Engineer: The target is an endonuclease from Alphaproteobacteria: MAEHSVAARYELQGCSLLESRWRGLAGEIDLIFRDGDEIVFVEVKKSTSHAQASYRLGRQQMDRICLAALEFADGIDGGRAVPMRFDAALVDGLGRVDIIHNAFGMN

The starting nanobody, numbered sequentially, is: EVQLVESGGGLVQPGRSLTLSCAASGFIFSIIVMGWYRQAPGKQRELVAAILDNETLYADSVKGRFTISRDNAKNSIYLQMNSLRPEDTALYYCAALSLGRGSQAYWGQGTQVTVSS

Folding the sequences together gives this model.
Amino acid sequence: MAEHSVAARYELQGCSLLESRWRGLAGEIDLIFRDGDEIVFVEVKKSTSHAQASYRLGRQQMDRICLAALEFADGIDGGRAVPMRFDAALVDGLGRVDIIHNAFGMN
Amino acid sequence: EVQLVESGGGLVQPGRSLTLSCAASGFIFSIIVMGWYRQAPGKQRELVAAILDNETLYADSVKGRFTISRDNAKNSIYLQMNSLRPEDTALYYCAALSLGRGSQAYWGQGTQVTVSS
Repeated sequence: MAEHSVAARYELQGCSLLESRWRGLAGEIDLIFRDGDEIVFVEVKKSTSHAQASYRLGRQQMDRICLAALEFADGIDGGRAVPMRFDAALVDGLGRVDIIHNAFGMN
Repeated sequence: EVQLVESGGGLVQPGRSLTLSCAASGFIFSIIVMGWYRQAPGKQRELVAAILDNETLYADSVKGRFTISRDNAKNSIYLQMNSLRPEDTALYYCAALSLGRGSQAYWGQGTQVTVSS
């Protein structure tokens, strides 16, 4: 349900869904899209607040998502340098979606 | 751009050890995940070991035999491979993920490990 709302939002913006609930050795990725030459990995979070400044992702979860993304990229373009983006999508109890682009960022 | 250079591969007899090295150079300040993959002839590439900030992961087939380590001062990772078996024969690749404005996966050229009598 939350994931379907998020996917619709990305598809309206021109992204193509590649996978949902994709599992690698390190963990699961909620949604994976192609946006032009870039692969977009999306973590979907239910939240009572859409405030981007209050969004937090645990270091361990971030690291496992990144490692899973590296595993996924091995299956794309023969594992060559693949442009990637990591987003978070916050979904409240009313189904409203707030997307934080590049939510992992530089540490 | 980031460049990854593997070394340390070779031909060894079963039961022996090898240490693989991977050095990262270029604009490496945003690399957060590094790991080793391998591809045997006719098989898909598989994750062997990975190192995160304070965590390591190993494929079940190498647990207890292989050890990954990291030297942040040299921006390098290492794979100590003990008790090598013929099924460990593969092309071993170093891989890295950078985060930032343009997050990217980087792969080395690979180093061959052959375990044979």

Analyst: All structures and binding effects here are computed predictions, not measurements.

Engineer: Would you expect the binder mutations S103F and A105W to destabilise the complex?

Analyst: Yes, it is likely destabilised, so the start remains our reference. In CDR3, S103 hydrogen-bonds backbone to backbone with target M84 and rests against M84 and F86, while A105 only grazes the target. Two aromatics may crowd this patch, but the variant cannot be placed reliably.

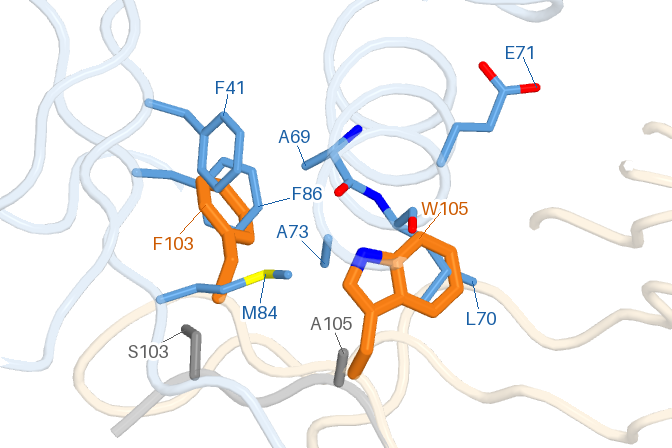
S103F and A105W overlaid on the reference pose near target L70, M84 and F86, with old side chains gray, new ones orange and target residues blue. Here and below, any dashes link polar atoms that lie close in one sampled model; only those that persist from model to model count as bonds in the text.

Engineer: Do V33L and S103V do anything to binding at all?

Analyst: Yes, they weaken predicted binding. V33 in CDR1 originally contacts target L67. A longer side chain there, or branching at 103, may fit poorly, though the new arrangement is uncertain.

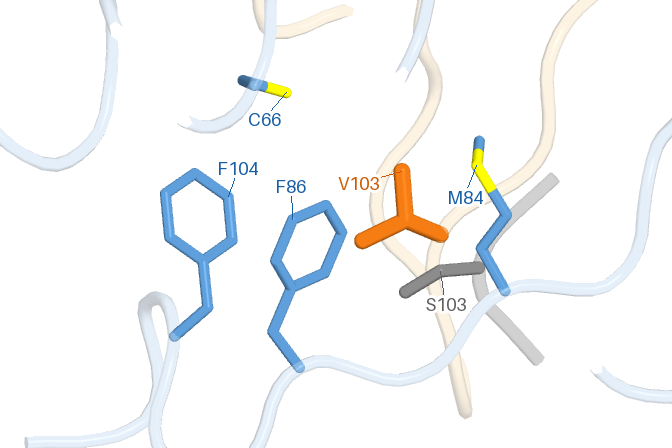
S103V beside target M84 and F86.

Engineer: I only have budget for improved binding. Does S30G with Q104L qualify?

Analyst: It doesn't; predicted binding is flat. CDR1 position 30 loses a marginal contact with target M106, and CDR3 position 104 trades target V82 for P83, apparently an even exchange.

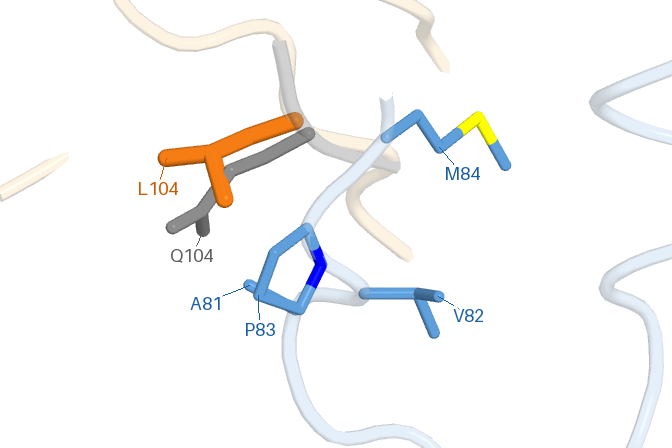
Q104L beside target V82 and P83.

Engineer: Classify binding with V33I and S103Q as increased, decreased or unchanged.

Analyst: Decreased, in the prediction. Both mutations enlarge residues already lying against the target, V33 at L67 and S103 at M84 and F86. Crowding is plausible, but no dependable structure confirms it.

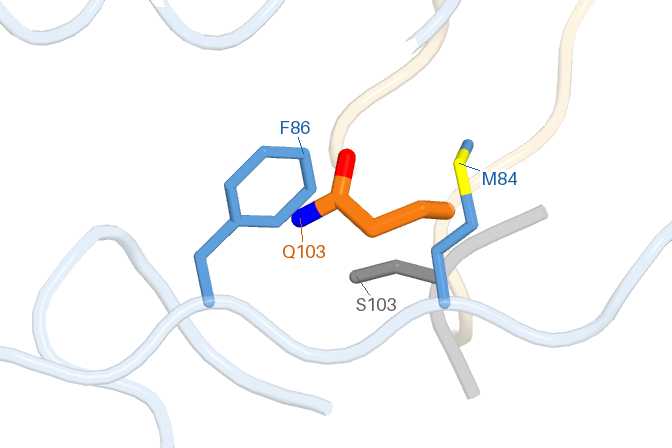
S103Q near target M84 and F86.

Engineer: Would S103E with A105F make a stronger or weaker candidate?

Analyst: Neither; it is modelled as equivalent. The binder shifts, and E103 loses serine's contacts. F105 settles against target L70, A73 and M84 and gains a backbone hydrogen bond with A81, so its nonpolar packing may offset that loss.

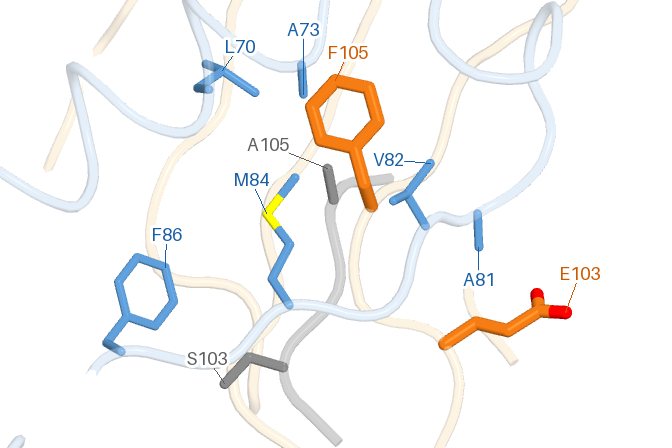
S103E and A105F among target L70, A73, A81, M84 and F86.

Engineer: Would you expect A95S and Y106L to destabilise the complex?

Analyst: No, stability likely stays the same. Within CDR3, S95 keeps alanine's contact with target L70. L106 sits closer against target A81 than tyrosine does, without evident benefit.

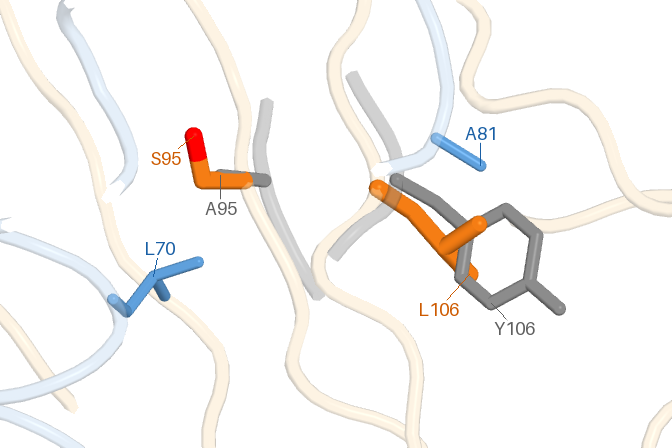
A95S and Y106L with target L70 and A81.

Engineer: Do L57N and G100E affect binding at all?

Analyst: Yes, they are predicted to weaken it. L57 in CDR2 leans on target A26, and G100 in CDR3 brushes target M106. Losing a nonpolar contact or glycine's flexibility could matter, but the variant's placement is too uncertain to tell.

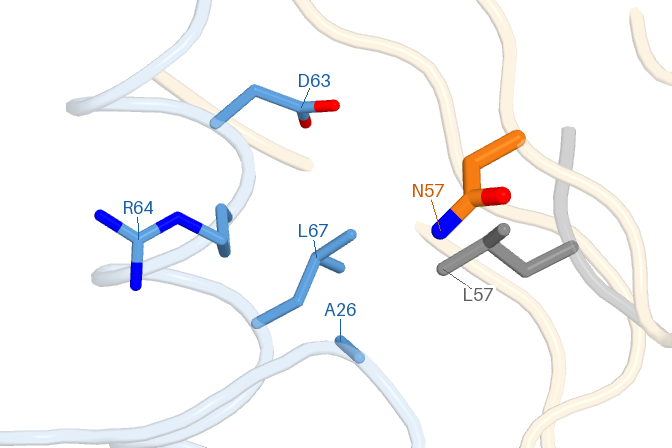
L57N near target A26 and L67.

Engineer: Does S30T with S103R earn a place in my budget?

Analyst: It doesn't; computed binding goes down, with no trustworthy pose. S30 hardly reaches the target, so I suspect the long, charged arginine suits target M84 and F86 poorly, though this trial doesn't separate the mutations.

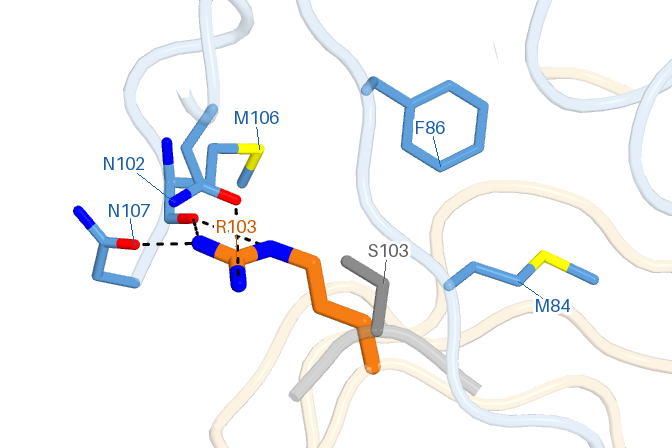
S103R near target M84, F86 and M106.

Engineer: How would you classify binding with D53W and R101G?

Analyst: Unchanged, as modelled. W53 in CDR2 keeps aspartate's contact with target R59 and adds a hydrogen bond from its backbone to target D63. CDR3 position 101 has no lasting contact either way.

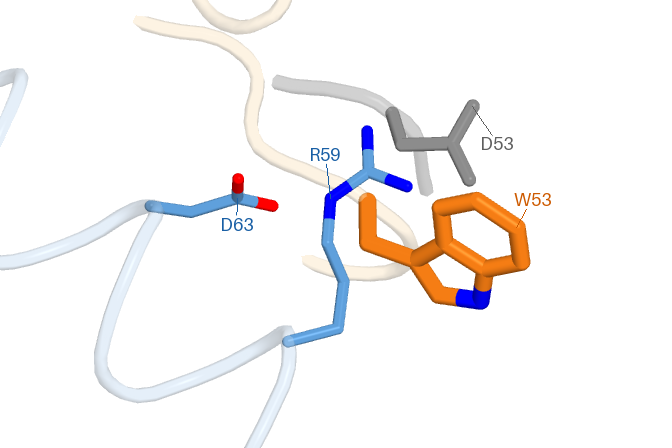
D53W beside target R59 and D63.

Engineer: Is L99V with Q104I a stronger or weaker candidate?

Analyst: Stronger, the prediction suggests, and it becomes the reference. In CDR3, V99 gives up leucine's packing against target C66 and F86, while position 104 moves from target V82 to A81. Binder A105 gains contact with target M84, and binder W107 with A73 and V82. Closer seating along this target strand may explain the gain, but neither mutation can take sole credit.

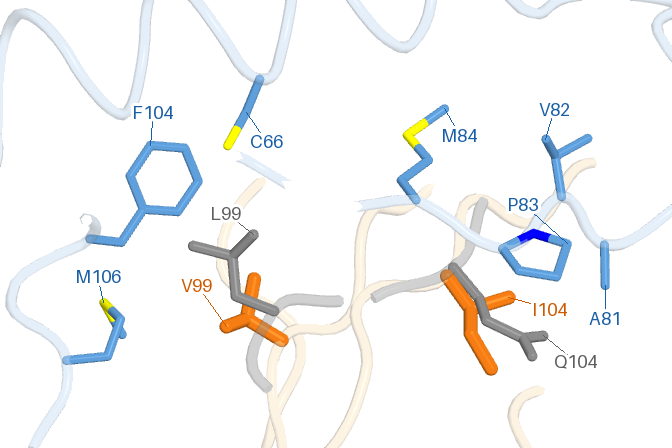
L99V and Q104I with target C66, A81, V82 and M106.

Engineer: On that reference, would you expect I32A and D53N to destabilise the complex?

Analyst: No, stability likely holds, although the binder shifts. CDR1 position 32 lets go of target C66 and M106, and position 53 swaps a salt bridge with target R59 for a hydrogen bond to D63. New packing by binder E55 may compensate.

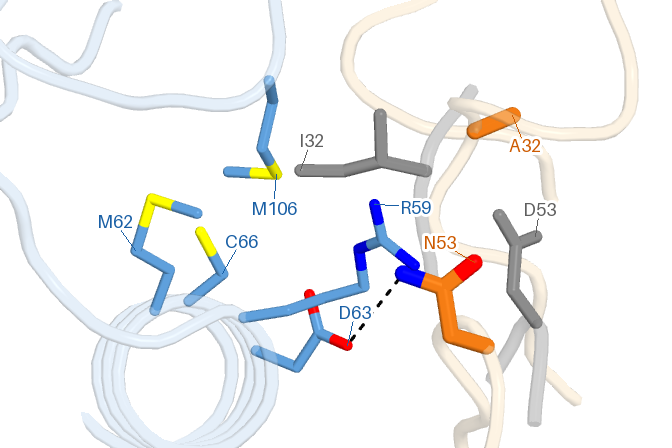
I32A and D53N near target R59, D63, C66 and M106.

Engineer: Do G102Q and A105L do anything to binding?

Analyst: Yes, they greatly strengthen predicted binding, and both join the reference. CDR3 position 102 makes no steady contact before or after. L105, like alanine, pairs its backbone with target V82 and rests on M84. Leucine may fill this nonpolar patch better, though the contacts alone don't explain so large a gain.

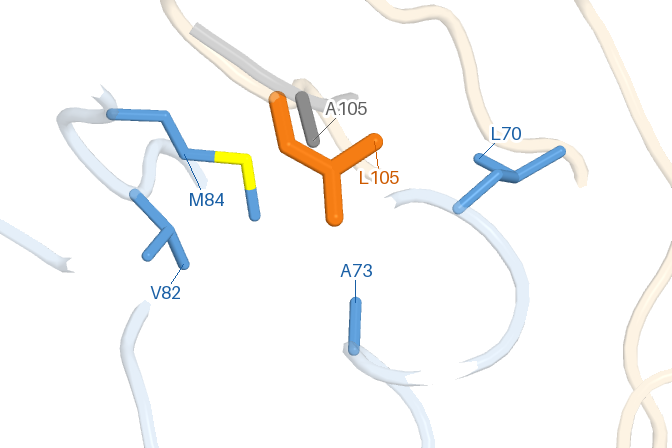
A105L among target L70, A73, V82 and M84.

Engineer: Does M34L with L105Q qualify for my budget?

Analyst: It doesn't; predicted binding falls sharply. CDR1 position 34 loses only a faint contact with target L70. Q105 reaches target L70, A81 and M84 and hydrogen-bonds to V82's backbone, but the backbone pairing is gone. The binder shifts, also breaking its D53 salt bridge with target R59. Burying a polar amide in nonpolar surroundings is probably costly.

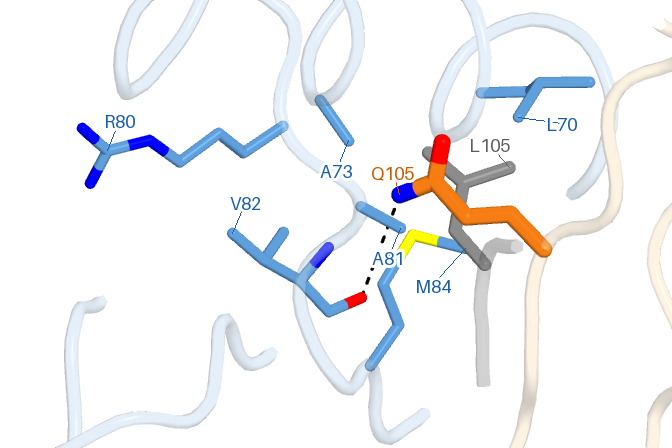
L105Q among target L70, A81, V82 and M84.

Engineer: Classify the effect of I28T and L105A on binding.

Analyst: Decreased, by prediction. CDR1 position 28 has no stable contact in either form, and A105 retains the links to target V82 and M84. Since Q102 is still present, this suggests that leucine's bulk matters, although I28T could contribute.

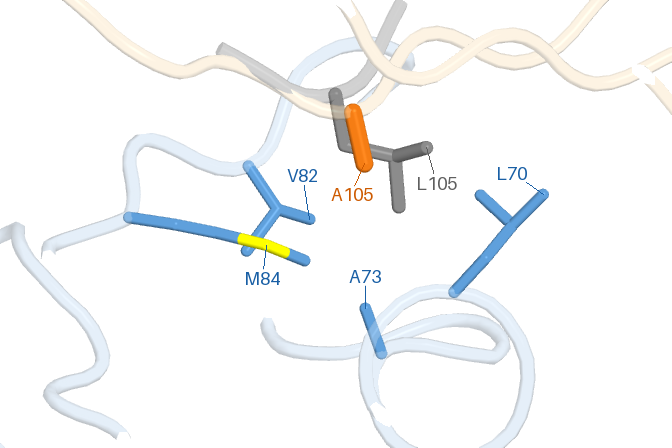
L105A near target L70, V82 and M84.

Engineer: Would Y58F with G100K be stronger or weaker?

Analyst: Neither; predicted binding seems equivalent. CDR2 position 58 only skims target L25, and CDR3 position 100 only skims target N102, before and after. Both seem peripheral enough to tolerate these mutations.

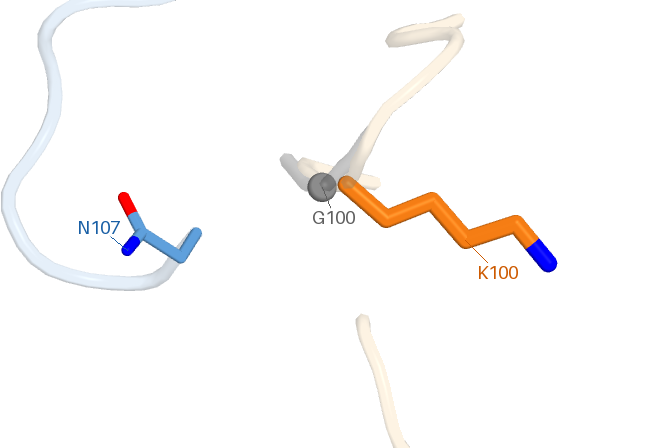
G100K near target N107.

Engineer: Would you expect M34W and L52I to destabilise the complex?

Analyst: No, it is likely stabilised, and both are kept. W34 still just grazes target L70, and I52 in CDR2 preserves leucine's contacts with target D63 and L67. Elsewhere, binder R45 gains hydrogen bonds to the target backbone at A73 and I76, and binder L97 meets L70. The benefit may be indirect, and neither mutation is isolated.

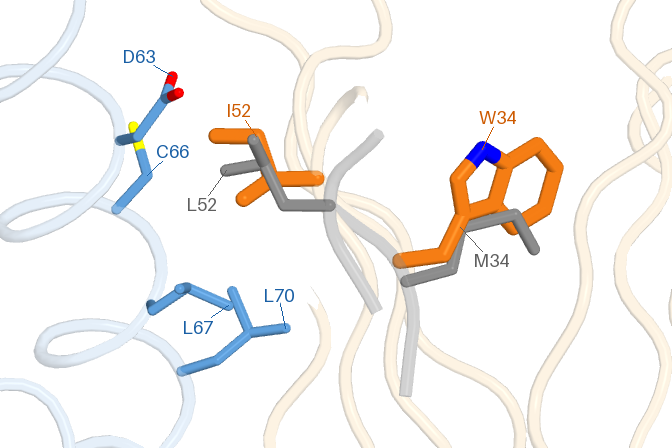
M34W and L52I near target D63, L67 and L70.

Engineer: Which design is best overall?

Analyst: The one carrying M34W, L52I, L99V, G102Q, Q104I and A105L. It has a confidently modelled interface and is predicted to bind far better than the start: EVQLVESGGGLVQPGRSLTLSCAASGFIFSIIVWGWYRQAPGKQRELVAAIIDNETLYADSVKGRFTISRDNAKNSIYLQMNSLRPEDTALYYCAALSVGRQSILYWGQGTQVTVSS

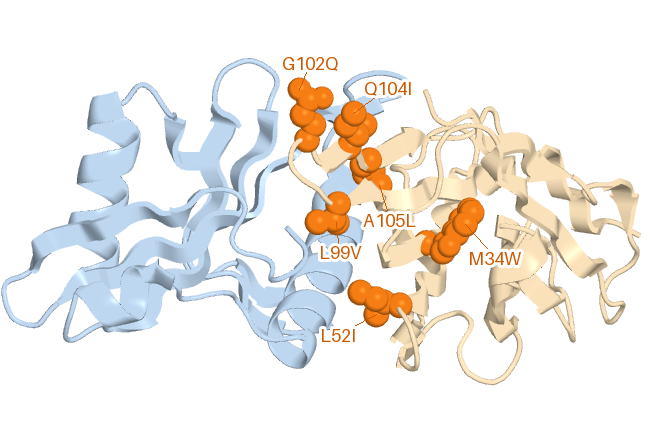
The whole final complex, with the target pale blue, the binder pale orange and side chains differing from the start as orange spheres.

Engineer: What does this target want from a binder?

Analyst: The predictions favor backbone pairing along its strand and the adjoining loop: binder S103 with target M84, L105 with V82, and W107 with R80. They favor small serine at 103 and a sizeable nonpolar residue, leucine, at 105, with binder I104 and Y106 against target A81.

On the target's helix, they favor nonpolar cover of C66, L67 and L70, supplied by binder V33, Y37, L47, I52 and L97. Polar links flank that patch, with binder R45 bonding to the target backbone and D53 pairing with target R59, although position 53 tolerates alternatives.

They argue against glutamine or alanine at 105 and against enlarging 103, which breaks even only as glutamate alongside F105. Variants with larger residues at 33, or L57N with G100E, also fare worse. Because the mutations come in pairs, each single-position preference remains an inference.